Engineer: The target is bacterial methylated-DNA--protein-cysteine methyltransferase.

Target sequence: MGIAEDDGQIAHVFFEKDSPSVGDEDGEAPVLQEAFQQLNAYFQGRLKTFSLPLCLKGTVFQHKVWQATLQCPYGRTTTYKDLAVYINNPKASRAVGLALNKNPLPIFIPCHRVLGRYGDLTGYRGGLALKETLLQWERGKYS

Starting minibinder: MRKELLELLEEAIEILKKKGASKSYIKIAKRNFRKFIRENEENKSPEEIEIMIELYFYFFLALL

This is the structural model for those sequences.
């Protein structure tokens, strides 16, 4: 299961100067509350665009891929090839896939919306069943 | 709360512990997972809730 992903890439929270730690606010850390609220709204169909203030660590290439992925709207899909073209590196489809596999915040950076050329799922950090379910929610439940 | 969802919650919490989450962070995560399950179990299938727990887990892991 992709839950145990551990690649050494960890997202920094935008409010890191007030970051949660041992002894910090019990269930009251502002960024955790906001993340919880937005995720709950997403699953209830009330939220289609996340606005979490997150600072992500990654290479320049990874950032380009993640930023391009953020442009894919709720209920829509794109391809690894189209993303590679979008970032002006049209031969880099496999490297795009690797960068999406390193995505530190699935759903917020919507890598589940990125498919192979023929609509094949091909890969997802949380597994293909999770990717398929997320697509079903966006296409059939909330579109 | 349904028993299978409690078992899934416990599994997710153990993974956070293995990844070095503090006791305070674990307490926050448990509270939010339980609240989420309670708010959705009447309107979502167990499969849907399992997926949502996995996604909440990714967020809590990323915020460590």
């Amino acid at each position: 299961m992709g839950i145990a992903e551990d690649d050494g890439q960890i997202a920094h929270v935008f409010f890191e100067k007030d970051s949660p730690s041992v002894g910090d606010e019990d269930g009251e850390a502002p960024v955790l509350q906001e993340a919880f609220q937005q995720l709950n709204a997403y699953f209830q169909g009330r939220l289609k665009t996340f606005s979490l203030p997150l600072c992500l660590k990654g290479t320049v290439f990874q950032h380009k891929v993640w930023q391009a992925t953020l442009q894919c709207p709720y209920g829509r899909t794109t391809t690894y090839k189209d993303l590679a073209v979008y970032i002006n590196n049209p031969k880099a489809s496999r490297a795009v896939g690797l960068a999406l596999n390193k995505n530190p915040l699935p759903i917020f950076i919507p890598c589940h919306r990125v498919l192979g050329r023929y609509g094949d799922l091909t890969g997802y950090r949380g597994g293909l069943a999770l990717k398929e379910t997320l697509l079903q929610w966006e296409r059939g439940k909330y579109s | 709360m349904r028993k299978e969802l409690l078992e899934l919650l416990e599994e997710a919490i153990e993974i956070l512990k293995k990844k070095g989450a503090s006791k305070s962070y674990i307490k926050i995560a448990k509270r939010n997972f339980r609240k989420f399950i309670r708010e959705n179990e009447e309107n979502k299938s167990p499969e849907e809730i399992e997926i949502m727990i996995e996604l909440y887990f990714y967020f809590f892991l990323a915020l460590l």

Analyst: All structures and binding effects here are model predictions, so experiments might show something different.

Engineer: The first trial is L55I+F57Y, in the binder's third helix. What is the binding consequence?

Analyst: None, as predicted. Isoleucine meets the same hydrophobic target residues as leucine, F43, I107, L130 and L134, which may explain the tolerance. Tyrosine gives up the phenylalanine's contact with target I3, while the pose shifts and binder E48 reaches target Y142. The starting design remains the incumbent.

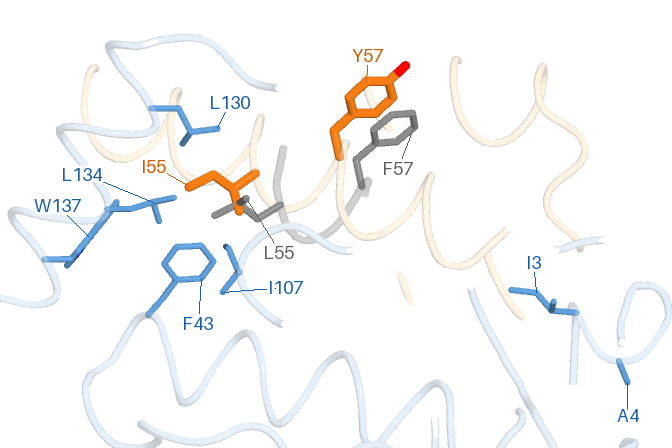
L55I+F57Y near target I3, F43, I107, L130 and L134, with old side chains gray, new ones orange and target residues blue. The close-ups each come from a single predicted structure, whose polar contacts are dashed; the text goes by what most predictions agree on, which may be fewer bonds.

Engineer: Does E54M, in the same helix, reduce the binder's hold on the target?

Analyst: No, the predicted hold is about the same. Glutamate rests against target I3, whereas methionine only grazes target G126 and L130, and binder Y58 loses target P106. The new hydrophobic side chain seems to find little to bury itself against. The incumbent stays.

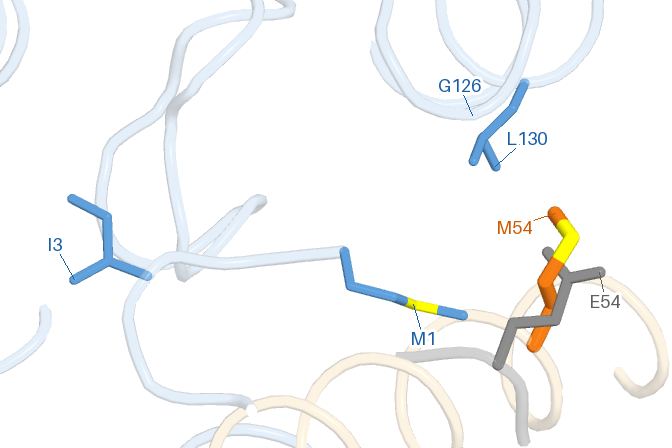
E54M with target I3, G126 and L130.

Engineer: Should I expect A62L+L64F, at the binder's C-terminal end, to leave binding intact or change it?

Analyst: Expect it to stay roughly intact. Beforehand, binder A62 lies against target L105, and binder L64 brushes target I10. The variant cannot be placed reliably, so contacts cannot explain this result. Neither substitution is kept.

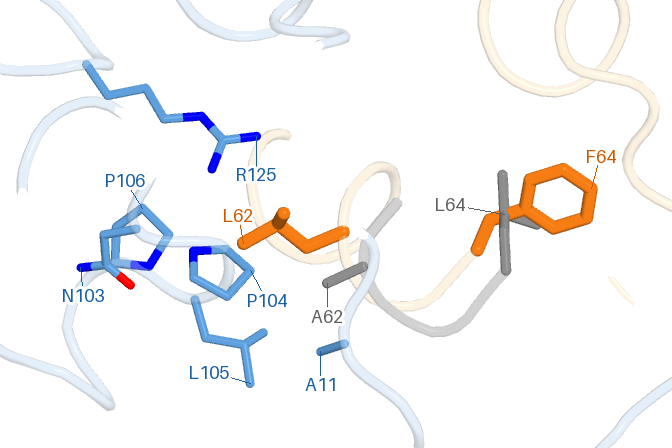
A62L+L64F laid onto the earlier design's pose, near target L105, P106 and R125.

Engineer: Give me a verdict on the effect of E48Q+Y58F, both in the third helix.

Analyst: Improvement, by prediction. Binder residue 48 leaves target W137 to lie against Y142 and hydrogen-bond to its backbone. Without its hydroxyl, binder residue 58 loses a hydrogen bond to the target's G126 backbone, but the ring keeps P106, R125 and G126 and adds Y124 and L130.

The pose shifts too. Binder I51 trades target L130 and T133 for Y142, binder L55 loses target I107, and binder A62 meets target P106 while its backbone bonds to R125. Either the neutral amide or the less polar ring could be responsible. Both carry forward in the new incumbent.

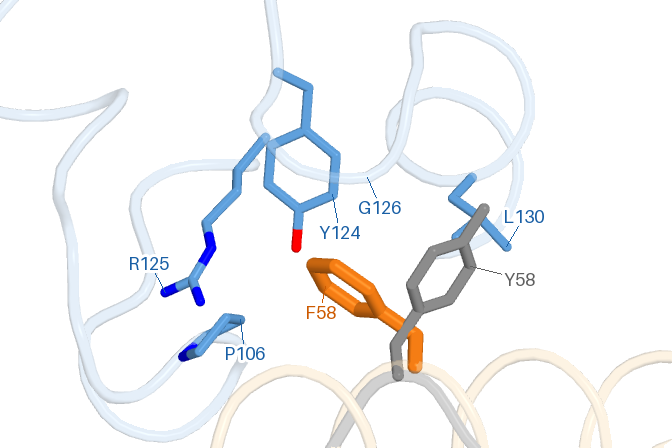
Y58F, with the old binder laid onto the new pose, among target P106, Y124, R125, G126 and L130.

Engineer: Does M52I+L55E, also in the third helix, weaken the hold?

Analyst: Yes, the predicted hold is greatly reduced. In the incumbent, binder M52 contacts target F43 and W137, and binder L55 contacts target F43, L130 and L134. The variant has no dependable pose. Burying a charge in that hydrophobic patch is a plausible cost, though M52I may contribute. Both are dropped.

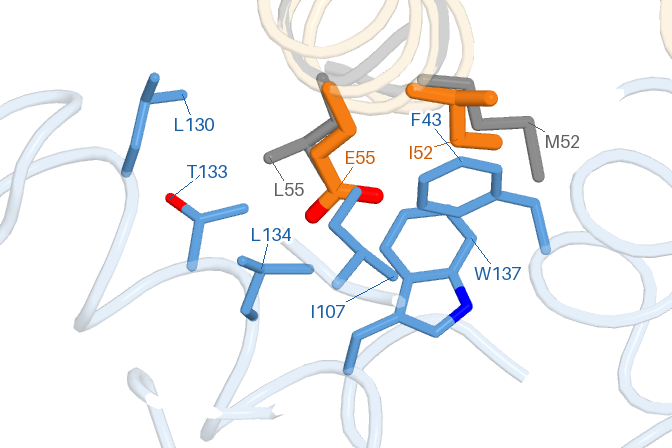
M52I+L55E laid onto the earlier design's pose, near target F43, L130, L134 and W137.

Engineer: Will E7R, in the binder's first helix, change binding or leave it intact?

Analyst: Leave it intact, the model suggests. Neither side chain makes a lasting contact with the target, which probably explains why reversing the charge matters so little. Binder I28 loses touch with target E28, and the incumbent stays.

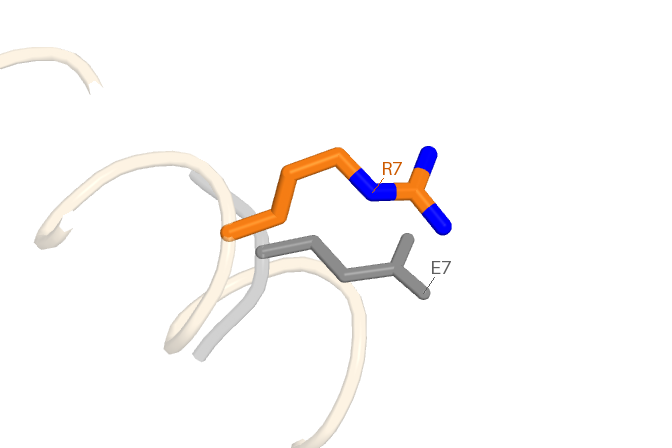
E7R, with no target residue close enough to be drawn.

Engineer: Sum up F36M+F59V, in the binder's second and third helices.

Analyst: Improvement, and a large predicted one. Binder F36 lies against target N40 and F43, while methionine only skims N40. Binder F59 contacts target L39 and F108, while valine sits against target F36. Hydrogen bonds appear from binder N32 to target E28, binder N40 to target N40, and binder Y56 to the target's N40 backbone, although binder A62 loses its bond to target R125.

Removing bulky rings may let the helices settle better, but neither substitution can be credited alone. This variant becomes the incumbent.

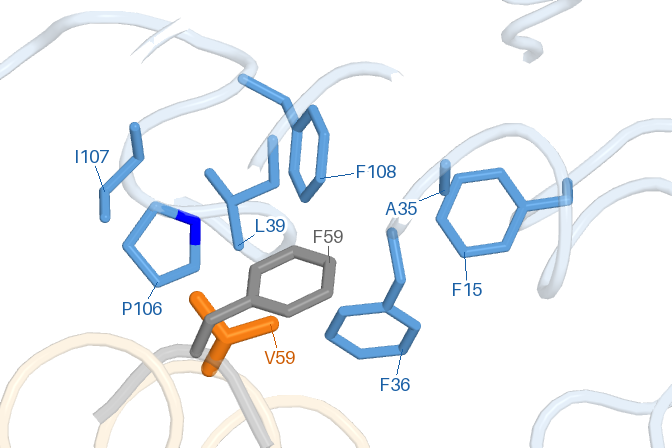
F59V with target F36, L39, I107 and F108.

Engineer: Does N40Q+L55F, in those same two helices, loosen the binder's grip?

Analyst: Yes, the modelled grip is weaker. Binder N40 hydrogen-bonds to target N40 and Q44; glutamine bonds to target N40, including its backbone, but merely rests against Q44. Phenylalanine keeps the leucine's hydrophobic partners and adds target T133. Binder I28 gains target V22, and binder E54 loses target L130. The contacts give no clear cause, though the larger side chains may fit less comfortably. The incumbent stays.

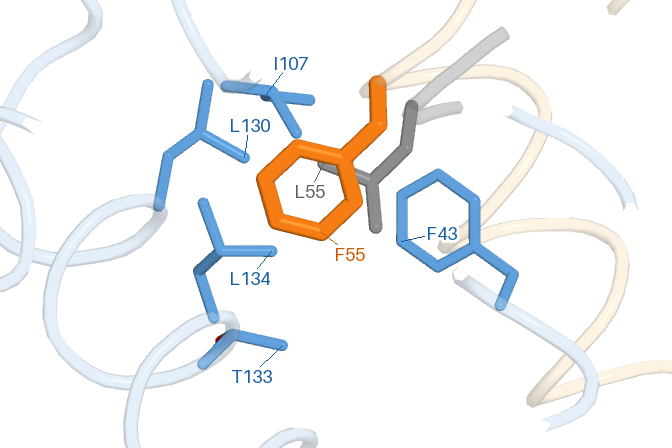
L55F among target F43, I107, L130, T133 and L134.

Engineer: Should I expect M36W, in the second helix, to preserve binding or alter it?

Analyst: Expect a change, much for the worse. Where methionine hardly reaches target N40, tryptophan presses against both N40 and F43. The pose moves, binder Y25 meets target L32, and binder N32 loses its hydrogen bond to target E28. A large ring here seems to push the binder out of its favored seating, so methionine stays.

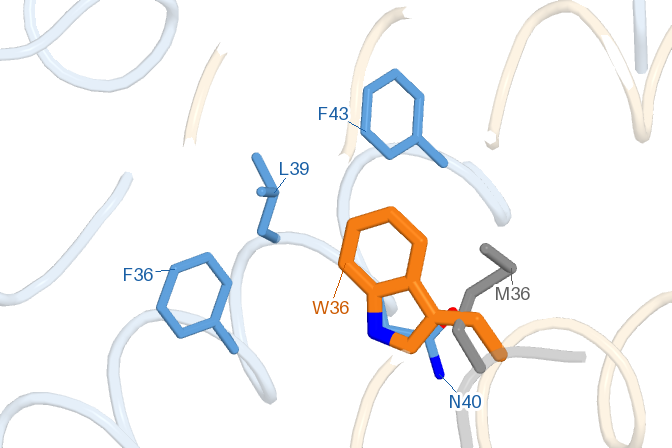
M36W beside target F36, L39, N40 and F43.

Engineer: What verdict describes A62Q, late in the third helix?

Analyst: Decline, predicted to be steep. Glutamine keeps alanine's contact with target P106 and adds packing and a hydrogen bond with target R125. However, binder N32 loses its bond to target E28, and binder E54 loses target L130. Accommodating the longer side chain may cost more than the new bond returns. Alanine is retained.

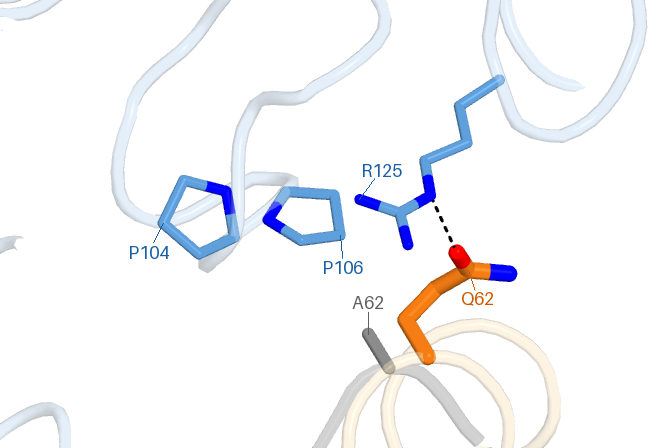
A62Q beside target P104, P106 and R125.

Engineer: Does I28L, in the second helix, reduce the hold?

Analyst: No, the computed hold is essentially unaffected. Isoleucine touches target E28, while leucine touches target L32. Binder Y56 gains contact with target N40, and the bond from binder N32 to target E28 disappears. That bond can evidently go with little penalty, so its loss alone probably does not explain the previous two declines. The incumbent stays.

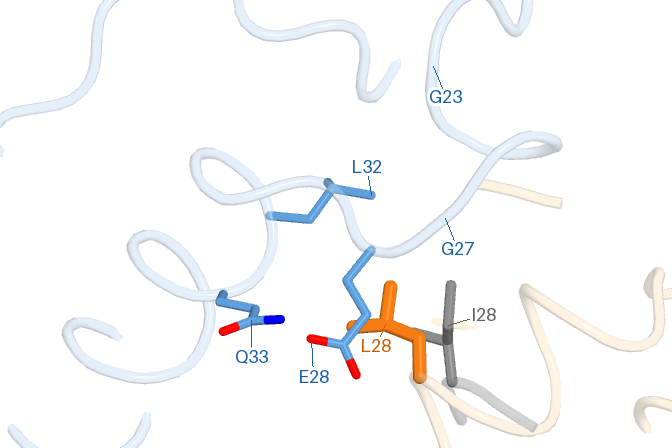
I28L near target E28, L32 and Q33.

Engineer: Would L63F, at the end of the third helix, leave binding as it is or change it?

Analyst: Change it, for the worse, according to the prediction. Leucine contacts target F15 and F36. Phenylalanine keeps target F36, loses F15, and reaches V13, L32, L105 and F108. Wider hydrophobic contact would ordinarily look helpful, so the contacts do not explain the decline. The substitution is not kept.

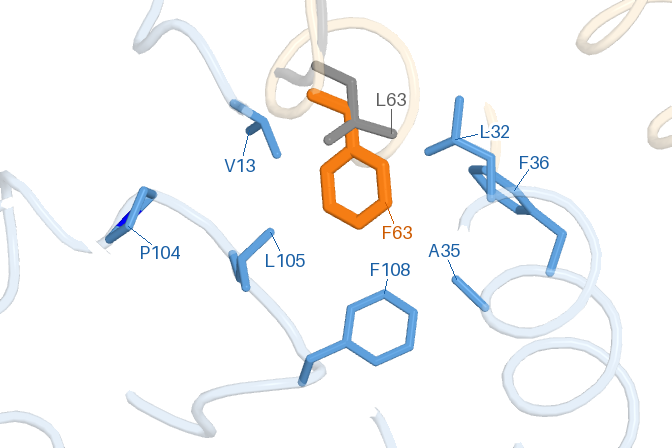
L63F among target V13, L32, F36, L105 and F108.

Engineer: Describe Y56W+V59L, both in the third helix.

Analyst: Decline, a large one in the model. Tryptophan keeps tyrosine's contacts with target F36, L39 and F43, but touches target N40 without the backbone hydrogen bond. Leucine adds target F108 to valine's contact with target F36. Meanwhile binder E54, A62 and L63 lose target L130, P106 and F36, respectively. Added bulk may lift the helix, and the missing bond may matter, but the two substitutions cannot be separated. Both are dropped.

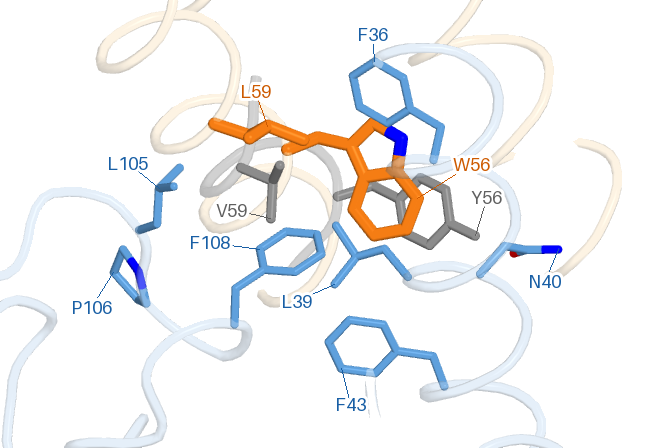
Y56W+V59L with target F36, L39, N40, F43 and F108.

Engineer: Does L63Y weaken the binder's hold?

Analyst: Yes, the predicted hold falls sharply. Tyrosine exchanges leucine's partners, target F15 and F36, for L32 and L105. The pose shifts, and target E28 loses its contact with binder I28, its salt bridge with binder R31 and its hydrogen bond with binder N32. Together with L63F, this suggests that a ring fits poorly here, and a hydroxyl among hydrophobic neighbors may add to the cost. Leucine stays.

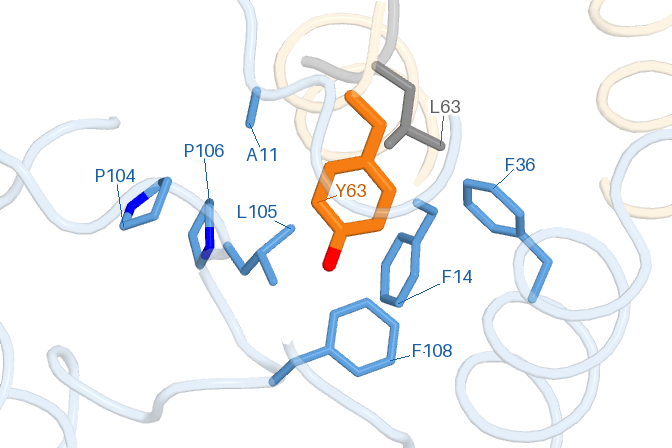
L63Y near target F36, L105 and F108.

Engineer: Should I expect N32I, in the second helix, to leave binding intact or change it?

Analyst: Expect a change for the better. Asparagine lies against target F36 and hydrogen-bonds to target E28. Isoleucine gives up the bond but keeps the ring contact, for which a hydrocarbon side chain is probably better suited. Binder I28 moves from target E28 to A29, binder K44 meets target Q44, and binder L63 loses target F36. This is the new incumbent.

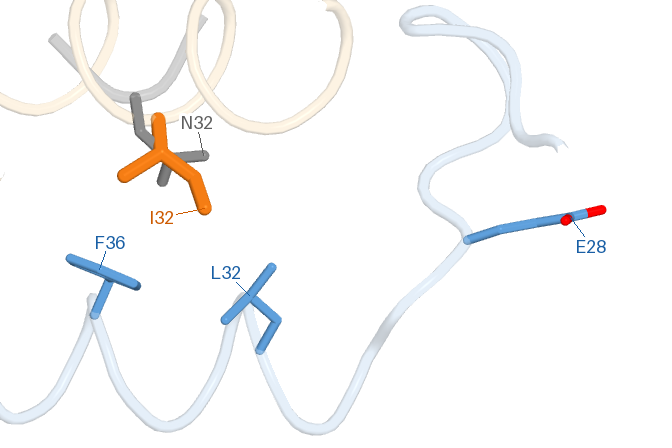
N32I beside target E28, L32 and F36.

Engineer: What follows from I32Y+E54N, in the second and third helices?

Analyst: Decline, predicted to be severe. Tyrosine keeps target F36, spreads onto E28, L32 and Q33, and hydrogen-bonds to E28. Asparagine scarcely reaches target L130, where the longer glutamate rests. Binder Y25 gains target F15, but binder I28, K44 and V59 lose target A29, Q44 and I107, respectively. The bulky ring, the shortened residue 54 or both could be responsible. Neither is kept.

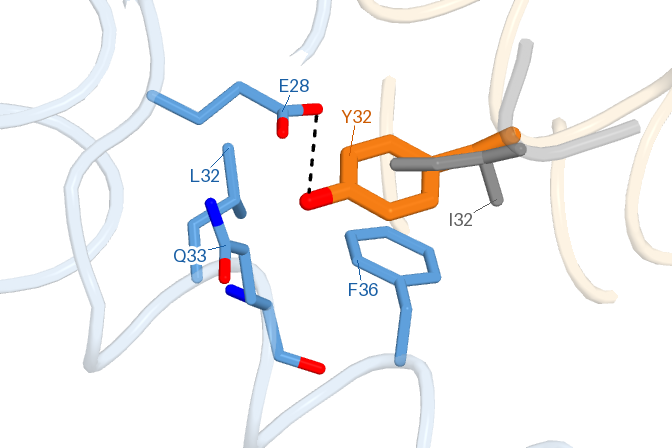
I32Y with target E28, L32, Q33 and F36.

Engineer: Which design is best overall?

Analyst: The incumbent carrying N32I+F36M+E48Q+Y58F+F59V. It is predicted to bind far better than the starting design, and its interface is modelled with confidence.

Final sequence: MRKELLELLEEAIEILKKKGASKSYIKIAKRIFRKMIRENEENKSPEQIEIMIELYFFVFLALL

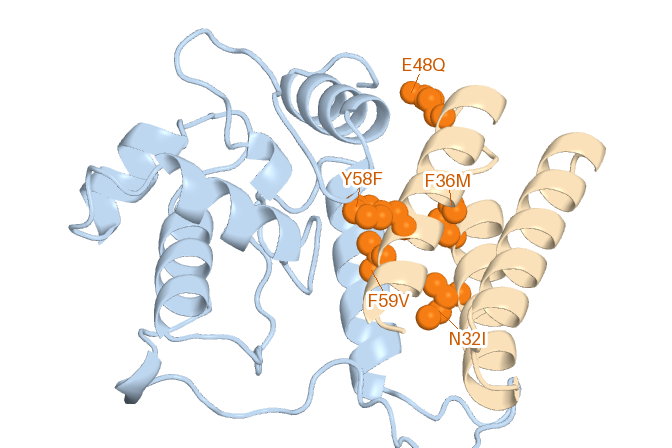
The whole final complex, with the target pale blue, the binder pale orange and side chains that differ from the start as orange spheres.

Engineer: What does this target want from a binder?

Analyst: The predictions favor a hydrophobic face on the third helix. Binder I51, M52 and L55 cover the patch around target F43, L130, L134 and W137, and binder F58 lies between target P106 and the Y124 to G126 loop. Binder I32, Y56, V59 and F60 gather around target F36. Hydrogen bonds border that core, from binder E39 and Y56 to target N40, binder N40 to target N40 and Q44, and binder Q48 to the target's Y142 backbone.

They also favor modest size on the binder: isoleucine at 32, methionine at 36, leucine at 55 and 63, valine at 59 and alanine at 62. Avoid tryptophan at 36, glutamine at 62 and aromatic rings at 63. A charge or ring at 55, extra bulk at 56 and 59, and tyrosine at 32 also look unfavorable, though that evidence comes from paired substitutions. In these predictions, a side chain's fit seems to matter more than how many neighbors it touches.